Interviewer: What is the target, and where is the site?

Designer: It is a multi-ubiquitin domain-containing protein from Bacillota, possibly just one domain. The site spans a strand, a helix and nearby loops. All structures and binding outcomes here are computed, not measured.

Interviewer: The target sequence is: MNDHVKETRYYVNGEPYDAMRHKLTVREILEIAGLTPVEDYRLIRENGNKEFTDYNEEVPISKNESFMALYKGVTPTSWR

The starting antibody Fv, numbered sequentially along each chain, is: VH: EVQLLESGGDLIQPGGSLRLSCAASGVTISDYGMSWVRQAPGKGLEWVSIIYASGLTQYADSVKGRFTISRDNSKNTLYLQMHSLRAEDTAVYYCARGGGFNYMDVWGKGTTVTVSS VL: DIVMTQSPSFLSASVGDRVTITCRASQGNSRLRAWYQQKPGKAPKLLIQAFNRLASGVPSRFSGSGSGTEFTLTISSLQPEDFATYYCQQFYLNRWTFGQGTKVEIK

Heavy-chain S54 packs against target R27 and hydrogen-bonds to E31. What happens to predicted binding with S54Y?

Designer: It gets much weaker, with no reliable pose. Tyrosine is probably too bulky to take serine's place against the helix.

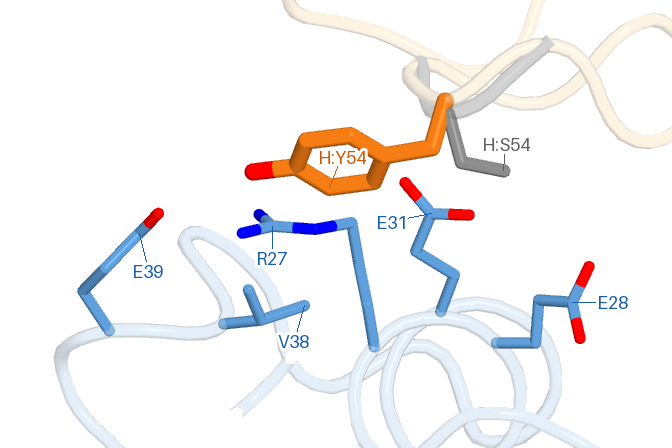
Heavy-chain S54Y overlaid on the earlier pose near target R27 and E31, with the old side chain gray, the new orange and target residues blue. Here and below, any dashes link polar atoms that lie close in one sampled model; the discussion ignores those that don't recur across predictions.

Interviewer: Light-chain F91 rests against target Y17. Does F91S enhance predicted binding?

Designer: No, it is greatly diminished, and the placement becomes uncertain. Serine presumably cannot fill the ring's space.

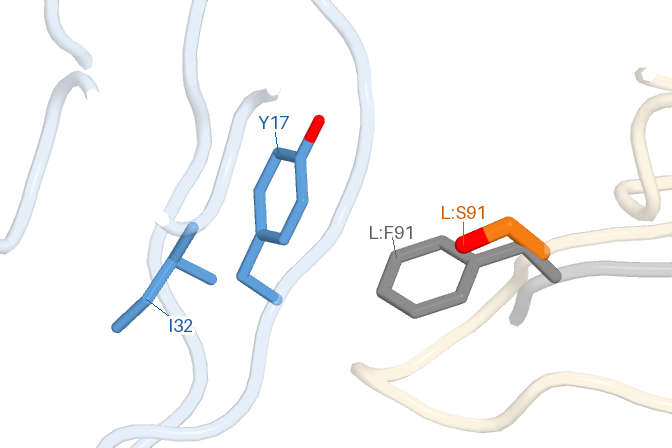
Light-chain F91S near target Y17 and I32.

Interviewer: Heavy-chain Y52 packs against target E31 and I32. Say we engineer Y52N: gain, loss or no real change?

Designer: A large predicted loss, with no dependable pose. Small, polar asparagine likely covers I32 poorly.

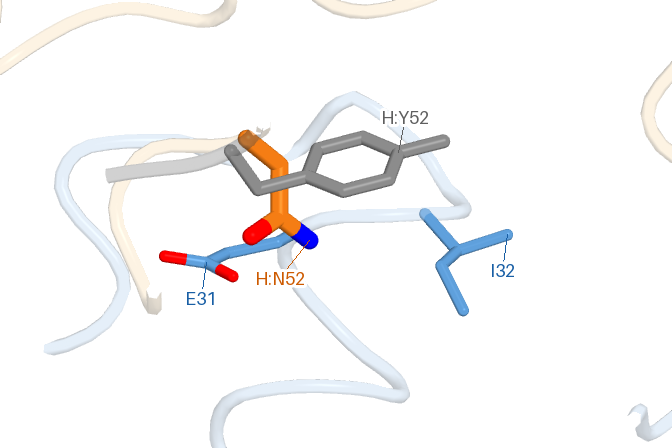
Heavy-chain Y52N overlaid near target E31 and I32.

Interviewer: Heavy-chain S54 bonds to target E31, and L56 lies against E28 and I32. Is S54K+L56K predicted to bind worse than the working design?

Designer: Yes, far worse, and its position is unresolved. Nearby glutamates might attract lysines, but apparently not enough to replace a close hydrogen bond and hydrophobic packing.

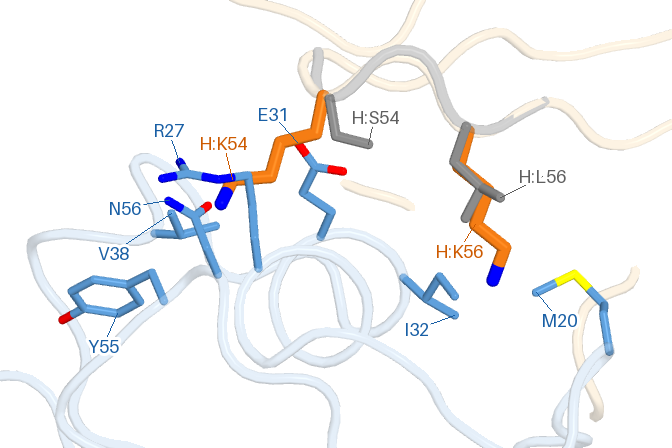
Heavy-chain S54K+L56K overlaid near target R27, E31 and I32.

Interviewer: Heavy-chain N102 grazes target A33, and light-chain S30 hydrogen-bonds to E15. What happens with N102D+S30G?

Designer: Predicted binding drops sharply, leaving no trustworthy pose. Aspartate adds negative charge near an acidic helix and glycine removes a hydroxyl; either could be responsible.

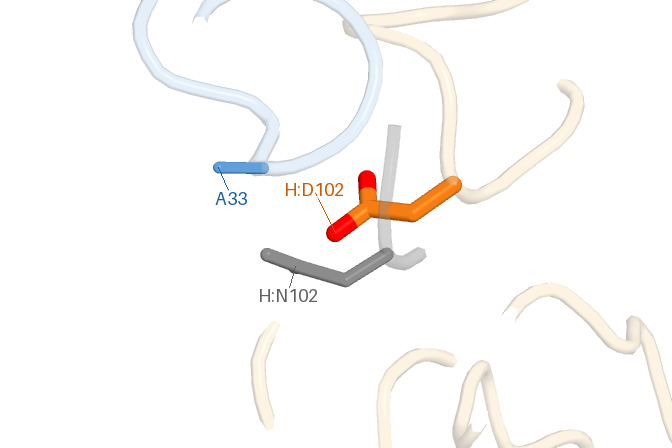
Heavy-chain N102D near target A33.

Interviewer: Those contacts remain in the working design, with heavy-chain Y52 on target E31 and I32 and light-chain S30 on E15. Does Y52F+S30Y enhance binding?

Designer: No, it is predicted to be much diminished, without a settled pose. Phenylalanine keeps the ring, so crowding by the new tyrosine is plausible, though the lost heavy-chain hydroxyl may matter too.

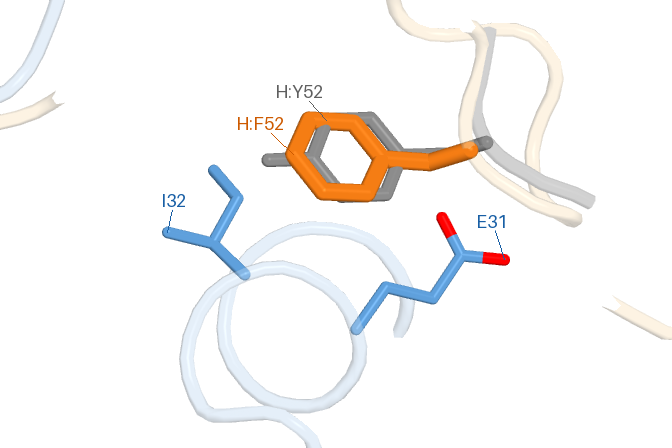
Heavy-chain Y52F overlaid near target E31 and I32.

Interviewer: Say we pair heavy-chain Y52N, at that helix contact, with light-chain Y92F, where tyrosine packs on target P16. Gain or loss?

Designer: A large predicted loss, with uncertain placement. Y52N does that alone, so this candidate says little about Y92F.

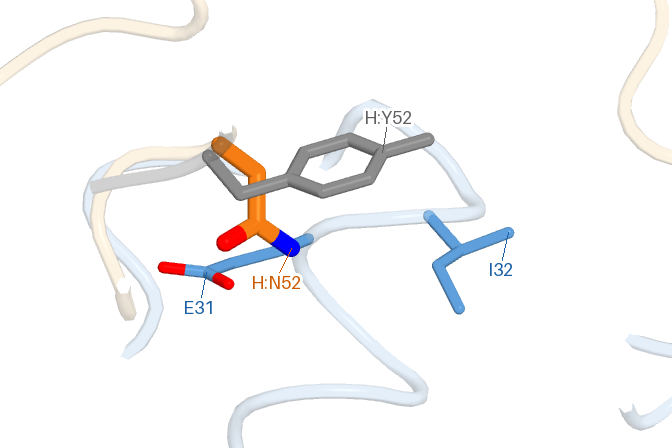
Heavy-chain Y52N overlaid near target E31 and I32.

Interviewer: Light-chain N94 packs against target D18 and bonds to its backbone, while R95 has no steady contact. Is N94T+R95Y worse?

Designer: Yes, far worse in the prediction, which finds no convincing pose. Threonine may miss that backbone bond, or tyrosine may reshape the loop.

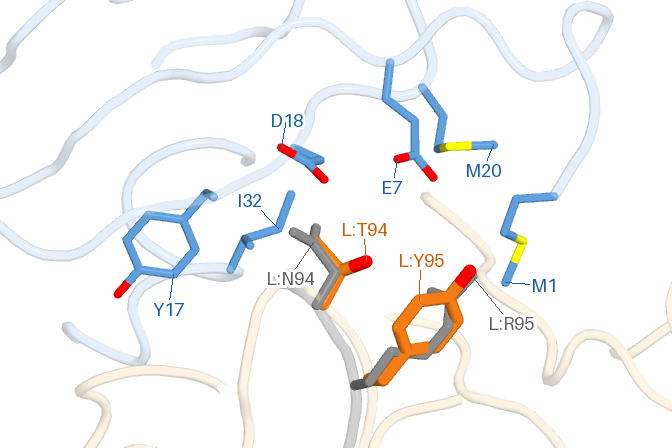
Light-chain N94T+R95Y near target Y17, D18 and M20.

Interviewer: Heavy-chain L56 touches target E28 and I32, and light-chain Y92 covers P16. What happens with L56E+Y92K?

Designer: Predicted binding gets much weaker, and no pose is reliable. Both changes put charges into packing contacts, and the glutamate may also repel E28.

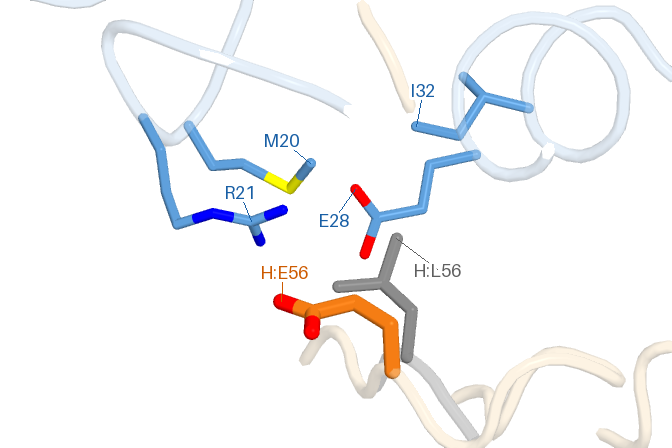
Heavy-chain L56E overlaid near target E28 and I32.

Interviewer: Does F91Y, at the light-chain ring that meets target Y17, enhance binding?

Designer: Yes, predicted binding is enhanced, and this becomes the working design. Tyrosine keeps the Y17 packing and adds a hydrogen bond to the target's I32 backbone. Bridging strand and helix with that hydroxyl likely explains the gain.

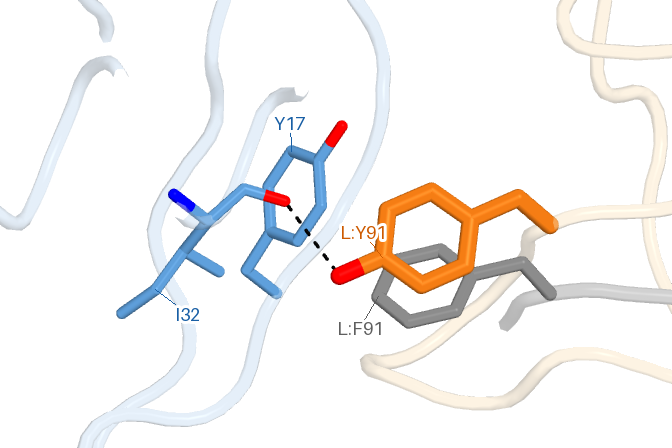
Light-chain F91Y near target Y17 and I32.

Interviewer: Say we replace that bridging tyrosine with light-chain Y91R and add heavy-chain G100L, where glycine just brushes target G34. Gain, loss or neither?

Designer: A predicted gain, and both changes carry forward. Arginine keeps both contacts and also packs against I32, while leucine lightly touches target G34, L35 and Y41. Heavy-chain Q58 gains target M20 and light-chain L93 gains D18, though heavy-chain S54 loses R27. Broader packing may be the reason, but neither change is isolated.

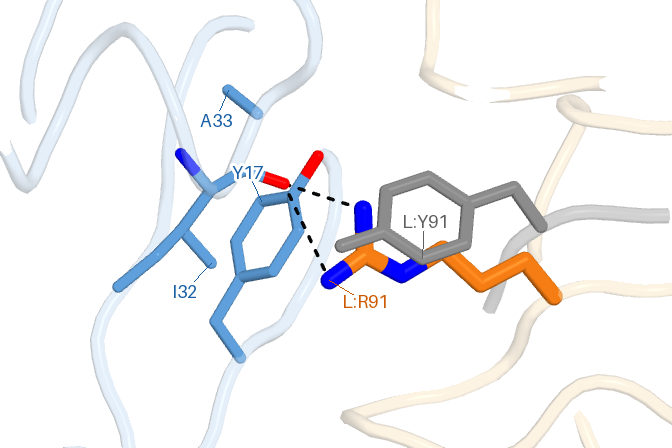
Light-chain Y91R near target Y17, I32 and A33.

Interviewer: Heavy-chain N102 now bonds to the target backbone at E31 and I32, and light-chain R91 contacts Y17 and I32. Is N102H+R91Y worse than the working design?

Designer: Yes, it is predicted to be worse. Histidine bonds to the E31 and G34 backbone and packs on G34, but misses I32. Tyrosine keeps its I32 bond without packing there. Light-chain N94 gains target Y17, while L93 loses D18. A looser hold on I32 may be the cost.

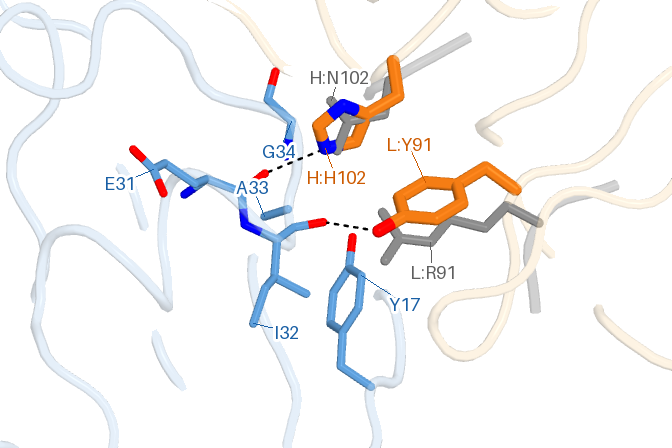
Heavy-chain N102H and light-chain R91Y near target Y17, E31, I32 and G34.

Interviewer: Heavy-chain L100 skims target G34, L35 and Y41, while F101 packs on L35 and bonds backbone to backbone with G34. What happens with L100I+F101G?

Designer: Predicted binding gets weaker. The backbone bond survives, but the L35 packing disappears and isoleucine only grazes G34. Reduced hydrophobic cover is the likely cause.

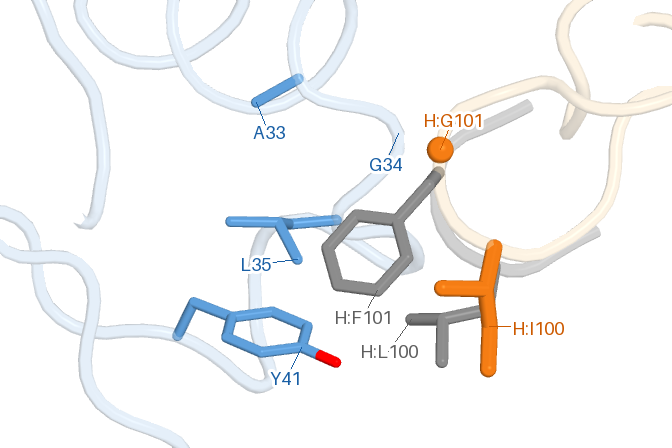
Heavy-chain L100I+F101G near target G34, L35 and Y41.

Interviewer: Heavy-chain A53 packs against target E31, and S54 hydrogen-bonds to it. Does A53L+S54N enhance binding?

Designer: No, predicted binding is greatly diminished, with no clear pose. Both side chains grow, which again suggests little room beside E31.

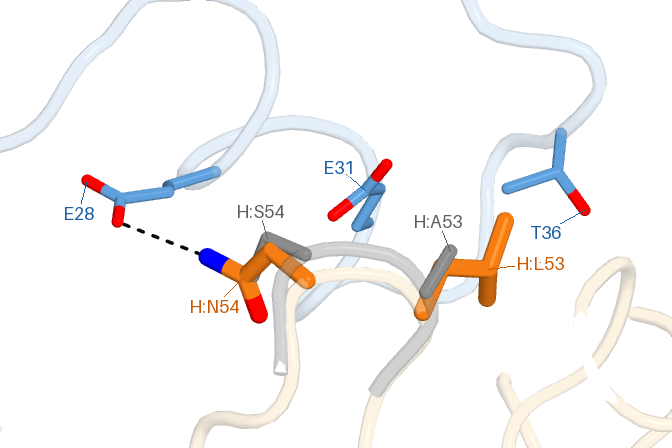
Heavy-chain A53L+S54N near target E28, E31 and T36.

Interviewer: Light-chain L32 packs against target E15. Say we engineer L32H: gain, loss or no real change?

Designer: No real change is predicted, so leucine stays. Histidine keeps that packing and bonds to target Y17, and light-chain R31 adds packing on E15. These contacts don't explain the flat result.

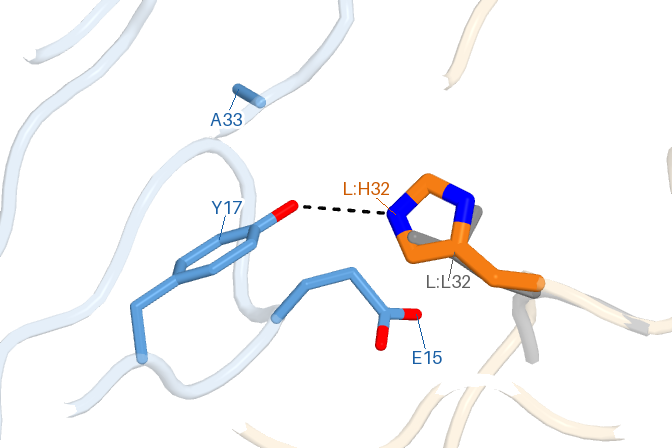
Light-chain L32H near target E15 and Y17.

Interviewer: Heavy-chain N102 and light-chain R91 both bond to the target's I32 backbone. Is N102L+R91F worse?

Designer: Yes, it is predicted to be far worse, with no credible pose. Neither new side chain can hydrogen-bond, which probably leaves the end of the helix without partners.

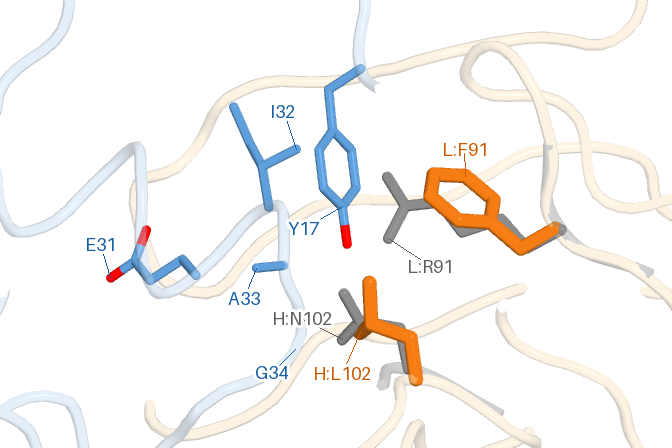
Heavy-chain N102L and light-chain R91F overlaid near target Y17, E31 and I32.

Interviewer: Heavy-chain F101 contacts target G34 and L35, and N102 holds the E31 and I32 backbone. What happens with F101Y+N102H?

Designer: Predicted binding improves, and both changes are kept. Tyrosine retains the old contacts, packs against target W79 and bonds to its backbone. Histidine bonds to the E31, I32 and G34 backbone and packs on G34. Light-chain N94 picks up target Y17 as R91 loses it. The added bonds probably help, though the credit cannot be divided.

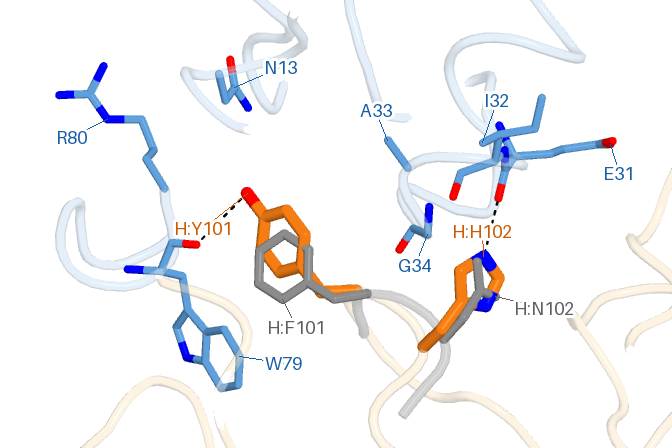
Heavy-chain F101Y+N102H near target E31, I32, G34 and W79.

Interviewer: Which design is best overall?

Designer: That one, carrying heavy-chain G100L+F101Y+N102H and light-chain F91R. It is predicted to bind far better than the start, with a confidently modelled interface.

Its sequence is: VH: EVQLLESGGDLIQPGGSLRLSCAASGVTISDYGMSWVRQAPGKGLEWVSIIYASGLTQYADSVKGRFTISRDNSKNTLYLQMHSLRAEDTAVYYCARGGLYHYMDVWGKGTTVTVSS VL: DIVMTQSPSFLSASVGDRVTITCRASQGNSRLRAWYQQKPGKAPKLLIQAFNRLASGVPSRFSGSGSGTEFTLTISSLQPEDFATYYCQQRYLNRWTFGQGTKVEIK

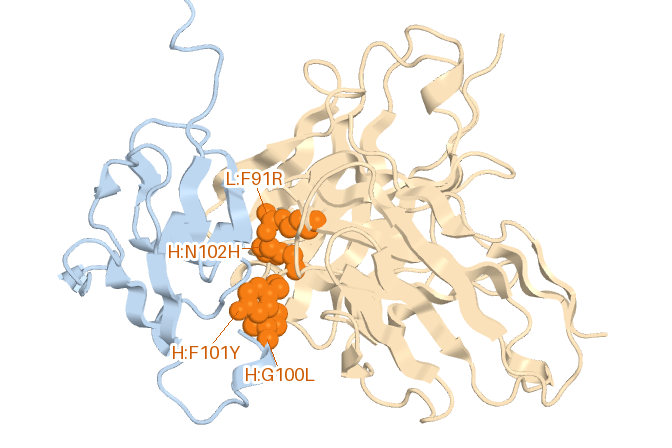
The final complex, with the target pale blue, the binder pale orange and changed side chains as orange spheres.

Interviewer: What does this target want from a binder?

Designer: The predictions favor hydrogen-bond donors facing the target backbone around E31, I32 and G34, supplied by heavy-chain H102 and light-chain R91. At light-chain 91, that means a long side chain with a polar tip, such as arginine or tyrosine. They also favor heavy-chain L100 and Y101 packing against target W79, with the ring covering L35.

Along the target helix, they favor small heavy-chain A53 and S54 beside E31, with aromatic Y52 and hydrophobic L56 over I32. Along the strand, the best design keeps light-chain S30 bonded to target E15, Y92 and L93 packed on P16, and N94 bonded to the D18 backbone.

They disfavor bulk at heavy-chain 54, charge at heavy-chain 56, shrinking the rings at heavy-chain 52 and 101 or light-chain 91, and stripping the donors near target I32. Much of that evidence comes from paired changes, so the individual preferences remain tentative.